# Mutating a minibinder against Cmr5

The target is the CRISPR type III-B/RAMP module-associated protein Cmr5, from a Candidatus Verstraetearchaeota archaeon.

Target sequence: MSRENERLAIELNKGLAKLGDALINFLFSSAKTKATNTPTGGRVPNKVLSKALKYANICLDMFSYGELKDKADLVEAIIAYAWLNRILTLQELEEILVAYLRRLQFNSLELEKELLAKGFASVLKTIIERLSVLHGQT

Starting binder: QFDEEAAAAEFARDLEAALKEAARHDPALFAVRRRYLDDPETQEQYGKYPALRALLERVKRRGLDDFAADD

All structures and outcomes here are computed, not measured, and real binding may differ.

1. E4Q+E10D gets a predicted verdict of a loss. The binder's E10 rests against target W83 and forms a salt bridge with R86, while the shorter aspartate only grazes L84. Binder Q4 settles against target G15, and D14 against W83. Lost reach at position 10 is a plausible cause, though the two mutations aren't separated.

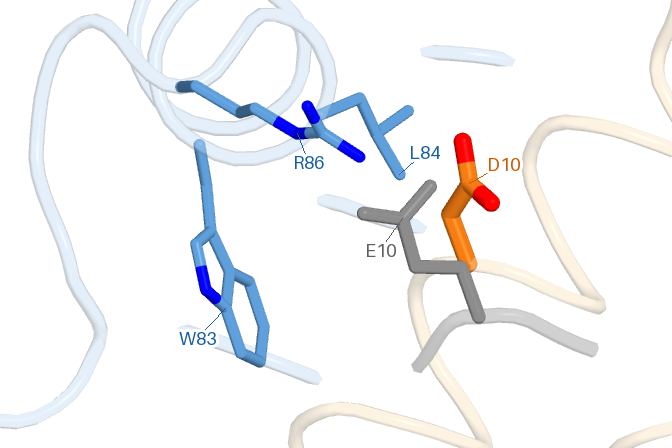
E10D near target W83, L84 and R86, with the old side chain gray, the new one orange and the target's residues blue. These views use one predicted model apiece and draw its polar contacts as dashes; the text follows the consensus of the predictions, so the two can differ.

2. The thing to know about T42E is that it is predicted to weaken the interaction. The binder's T42 only brushes target R43. A glutamate might seem a natural partner for that arginine, yet the mutant has no reliable docked position, and the contacts don't say why.

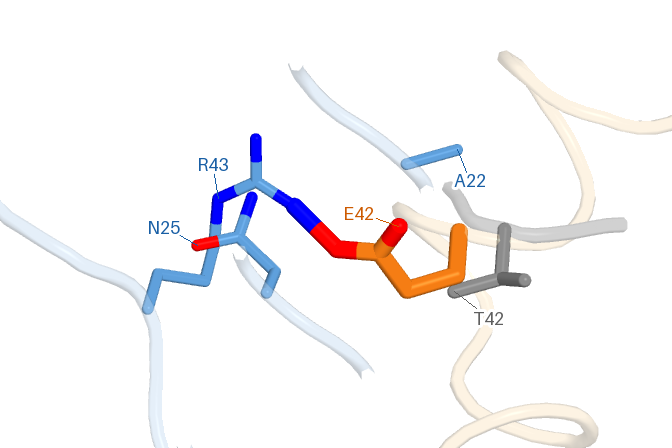
T42E with target A22, N25 and R43.

3. The predicted outcome of E10R+Y36F is a large gain in binding. Binder R10 gives up the salt bridge and sits near the like-charged target R86, but it lies along W83 and L84 and hydrogen-bonds to their backbones. Binder F36, without the tyrosine hydroxyl, keeps target N25 and F26 and adds S29. The binder's Q45 also gains a hydrogen bond to target N25, while its L29 leaves S30. Either mutation could be responsible, and both carry forward.

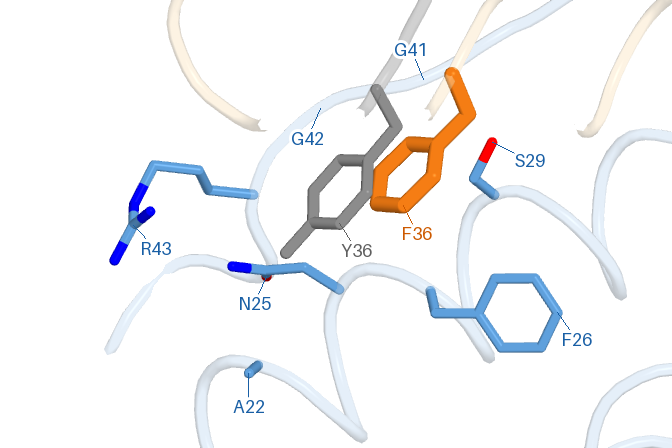
Y36F with target residues including N25, F26 and S29.

4. One would expect L29Q to bind much more weakly than the best design so far. L29, in the binder's second helix, leans on target K34, and with glutamine there no convincing complex forms. Leucine probably suits the greasy stem of the lysine better than a polar amide does.

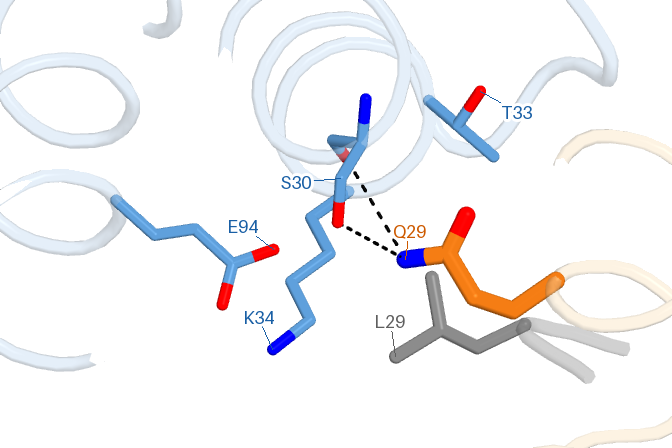
L29Q with target S30, T33, K34 and E94.

5. For F2W+F11N, the computed verdict is a heavy loss. Binder F2 covers target G15, L16 and L84, and F11, in the first helix, nestles among L19, A22, L23, W83 and L90. The mutant has no dependable binding mode. Asparagine is a poor match for such an oily patch, though the bulkier tryptophan may share the blame.

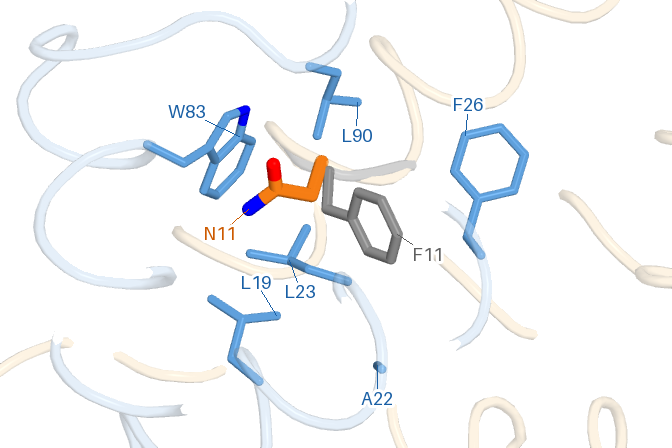
F11N laid onto the earlier design's pose, with target L19, A22, L23, F26, W83 and L90.

6. The thing to know about F2S+F36Q is that it sharply weakens the modelled interaction. Two binder rings give way to polar groups, one over target G15, L16 and L84, the other against N25, F26 and S29. The binder can no longer be placed with confidence, probably for want of nonpolar contact at one site or both.

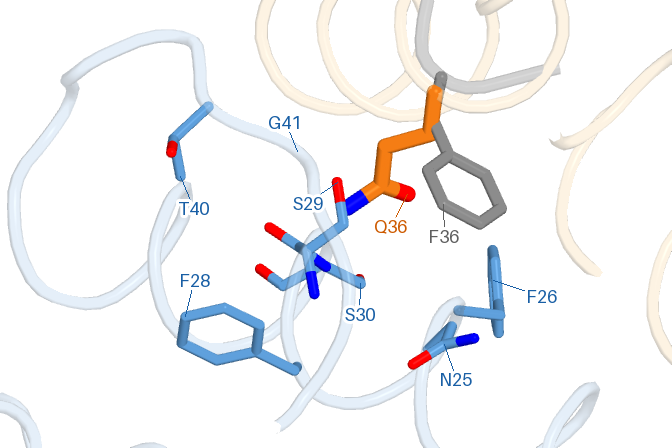
F36Q laid onto the earlier design's pose, with target residues including N25, F26 and S29.

7. The outcome of Y49W is a predicted gain in binding. From a binder loop, tyrosine only skims target K18 and L19, whereas tryptophan sits firmly on both and reaches A22. The larger ring seems to fill space that tyrosine leaves open. W49 joins the best design so far.

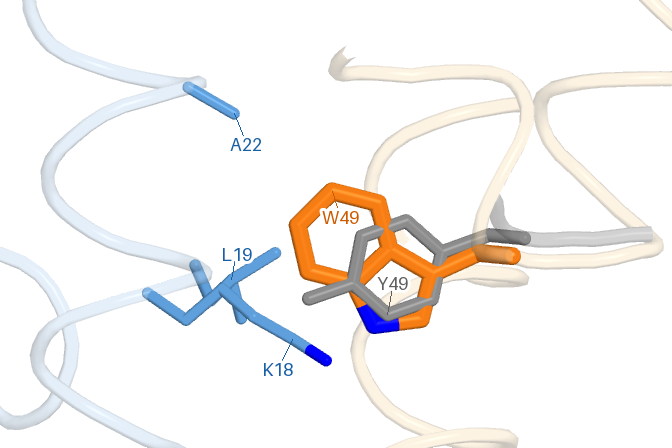
Y49W with target K18, L19 and A22.

8. One would expect E4Y to bind far more weakly. In the best design so far, the binder's E4 forms a salt bridge with target K18. Tyrosine trades that for a hydrogen bond to N13 and contact with G15, while binder F2 loses its own contact with G15. The new ring may be crowding out a useful neighbor as well as removing a charge pair.

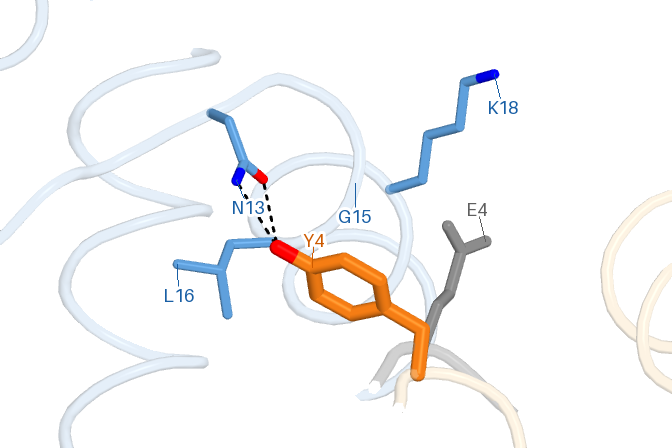
E4Y with target N13, G15, L16 and K18.

9. V32G draws a predicted verdict of a large loss. The binder's V32 sits against target T33 and P39. Glycine keeps no steady contact, and the binder docks differently. Perhaps this design needs the valine to hold its second helix in place.

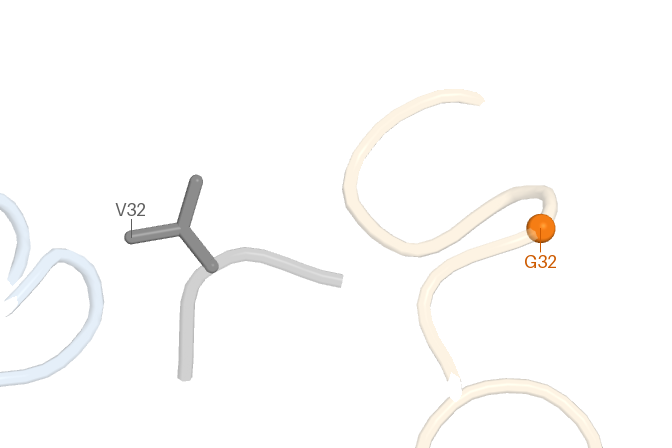
V32G, with the old binder laid onto the new pose and no target residue close enough to draw.

10. The thing to know about D14G+W49H is that it is predicted to weaken the interaction greatly. Glycine removes binder D14's hydrogen bond to target W83, and histidine offers a smaller, more polar ring where W49 covers K18, L19 and A22. No trustworthy complex emerges, and either change could be the cause.

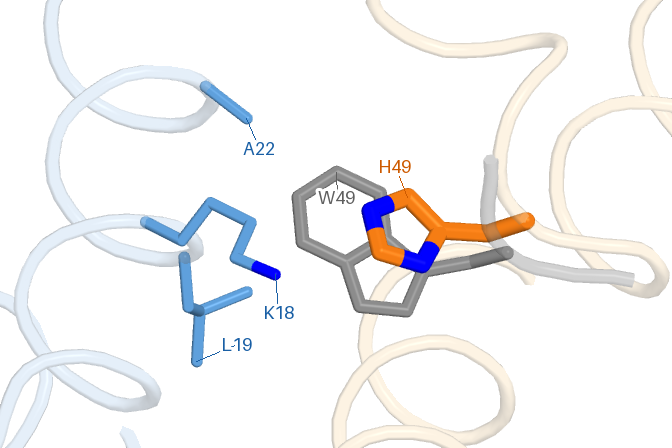
W49H with target K18, L19 and A22.

11. The computed outcome of F2H+Y46H is a severe loss of binding. Binder F2 lies on target G15, L16 and L84, while Y46, in the third helix, touches A22 and hydrogen-bonds to its backbone. With histidines at both positions, the docking becomes uncertain. Aromatic character alone apparently isn't enough for at least one of them.

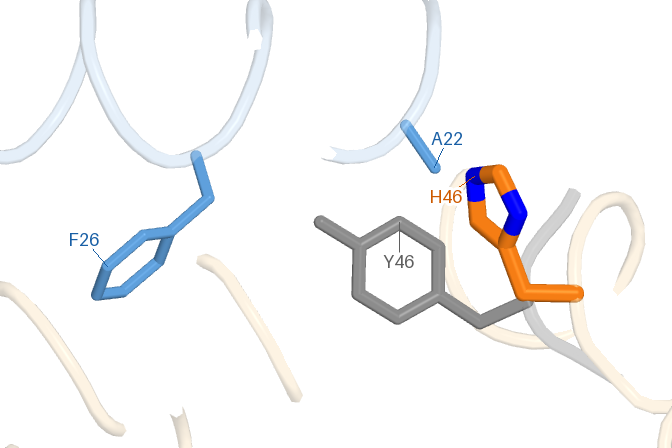
Y46H laid onto the earlier design's pose, with target A22 and F26.

12. One would expect A18R+V32G to bind more tightly than the best design so far. Binder A18 hardly reaches target F26, but arginine stretches along L90 and Q91 to a salt bridge with E94. Binder G32 only grazes target T33, P39 and T40. Meanwhile the binder's A31 picks up target P39, its E41 settles against R43, and its Q45 loses the hydrogen bond to N25. Since V32G alone fares badly in the same background, the arginine appears to more than make up for it. Both carry forward.

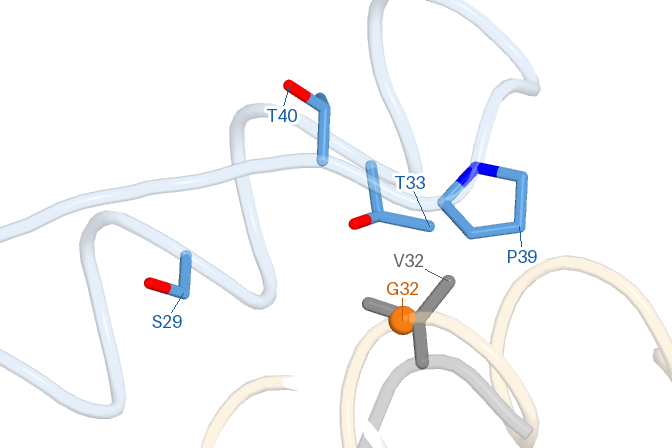
V32G with target S29, T33, P39 and T40.

13. For D14Q+Y46F, the predicted verdict is neutral. Binder Q14 keeps the hydrogen bond to target W83 and the contact with L90, and now also lies against W83. Binder F46 still touches target A22 but cannot bond to its backbone. Neither the aspartate's charge nor the tyrosine's hydroxyl looks essential. The best design so far stays unchanged.

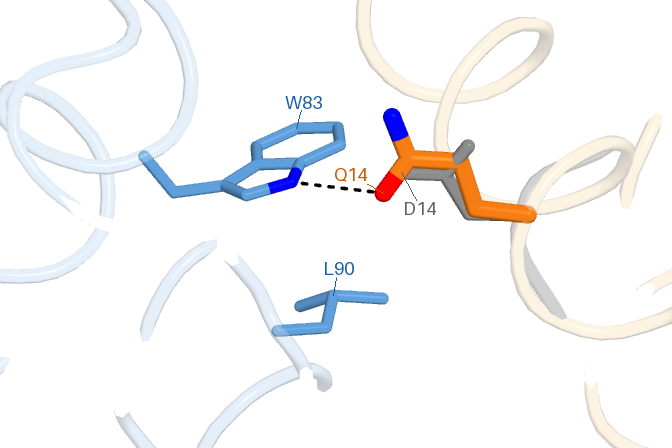
D14Q with target W83 and L90.

14. The thing to know about A31E+Y46F is that it leaves the predicted interaction about the same. Binder E31 touches target P39 as alanine does, and F46 again keeps A22 without the hydrogen bond. The binder's R35 gains contact with P39, and its Q45 bonds to target N25 again. These exchanges bring no clear benefit, and neither mutation is kept.

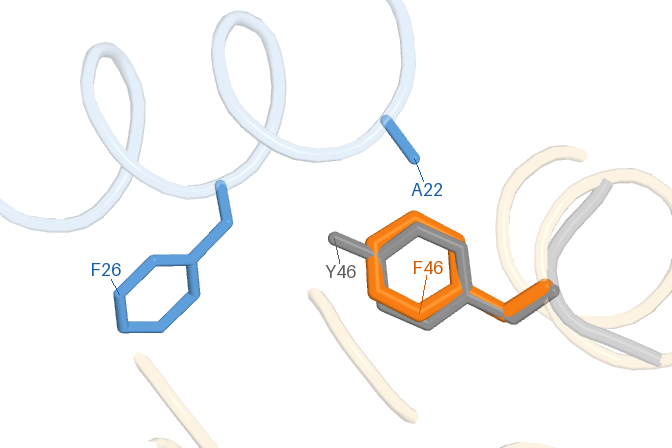
Y46F with target A22 and F26.

15. The outcome of A28V is a predicted loss of binding. Binder A28 lightly touches target T33, N37 and P39, and valine presses into the loop at N37, T38 and P39. Elsewhere, binder F36 loses target S29, and Q45 loses D21 and A22. Binder R18 gains target F26 and R33 gains S30, but R33 also nears the like-charged K34. These distant shifts may outweigh the snugger local fit.

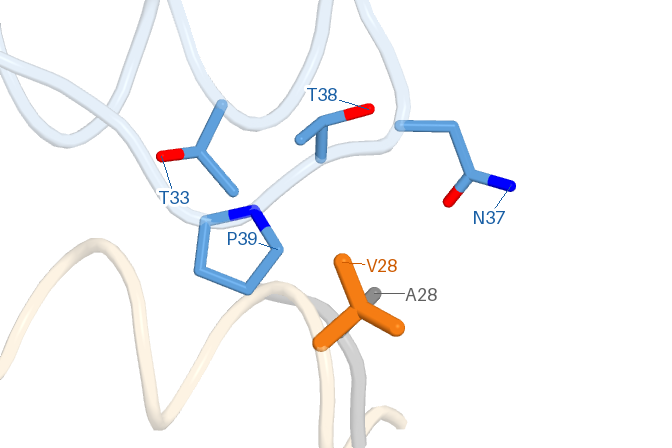
A28V with target T33, N37, T38 and P39.

16. One would expect A28V+D65S to bind about as tightly as the best design so far. The valine again meets target N37, T38 and P39, while binder position 65 has no steady target contact with either side chain. The contacts don't explain why this fares better than A28V alone, so that loss deserves a cautious reading. The pair is not kept.

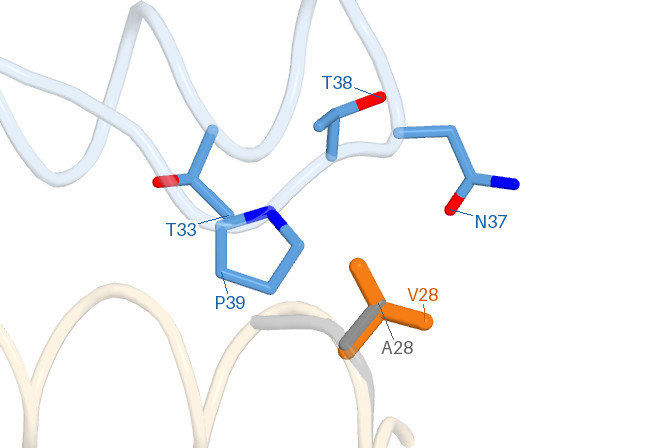
A28V with target T33, N37, T38 and P39.

17. E21G receives a computed verdict of neutral. Neither glutamate nor glycine at this spot in the binder's first helix makes lasting contact with the target, which probably explains the indifference. E21 stays.

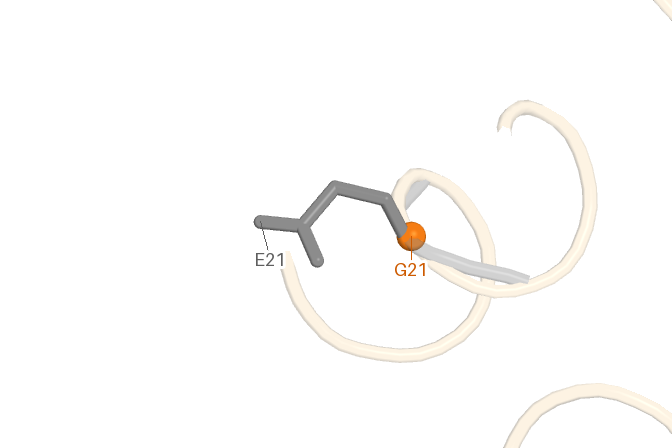
E21G, with no target residue close enough to draw.

18. The thing to know about L29K+Y46R is that it drastically weakens the predicted interaction. Binder L29 rests on target T33 and K34, and Y46 on A22. The mutant finds no credible docked arrangement. Lysine could be repelled by K34, and arginine is an awkward substitute for a ring lying on alanine, but their effects can't be told apart.

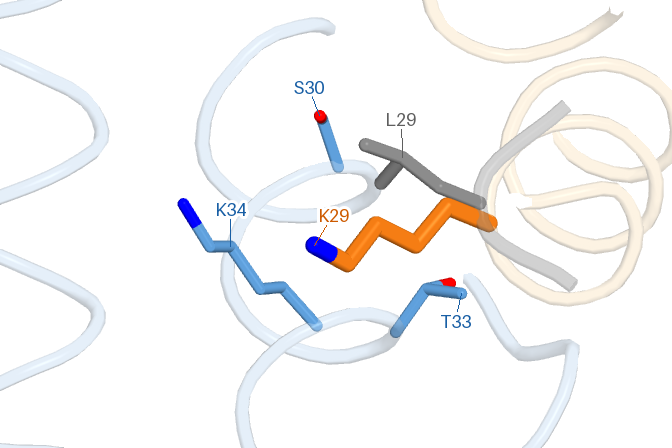
L29K with target S30, T33 and K34.

19. The predicted outcome of A28M is no real change in binding. Methionine turns the binder alanine's glancing touches into fuller contact with target T33, N37, T38 and P39. As with valine, covering more of this loop brings no gain, and A28 stays.

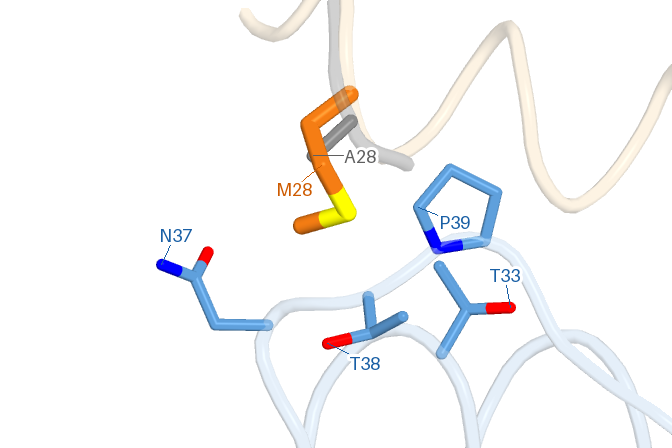
A28M with target T33, N37, T38 and P39.

The best design overall is mutant 12, which carries E10R+A18R+V32G+Y36F+Y49W. It has a confidently modelled interface and is predicted to bind far better than the starting design.

Final binder: QFDEEAAAARFARDLEARLKEAARHDPALFAGRRRFLDDPETQEQYGKWPALRALLERVKRRGLDDFAADD

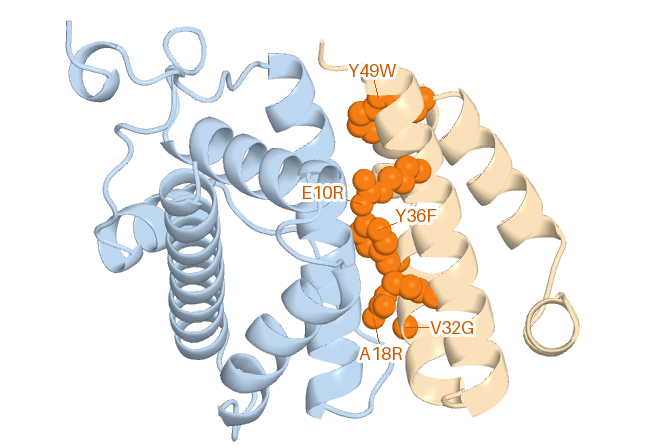
The final complex, with the target pale blue, the binder pale orange and the side chains that differ from the start as orange spheres.

So what does Cmr5 want from a binder? The predictions favor large nonpolar side chains against its helices: binder F2 over target G15, L16 and L84, F11 among A22, L23, W83 and L90, F36 against N25, F26 and S29, W49 on K18, L19 and A22, and L29 on T33 and K34. Binder position 46 accepts tyrosine or phenylalanine against target A22. Of these, only positions 29 and 49 are tested by single mutations.

Around that core, the predictions favor polar side chains that reach a partner: binder E4 to target K18, R18 and R33 to E94, and aspartate or glutamine at 14 to W83. Binder R10 reaches the backbone of target W83 and L84, though it shares its credit with F36.

The predictions argue against polar or charged replacements in the nonpolar core, tyrosine at binder position 4, glutamate at 42, and glycine at 32 without R18 alongside it. Extra bulk at binder position 28 earns nothing.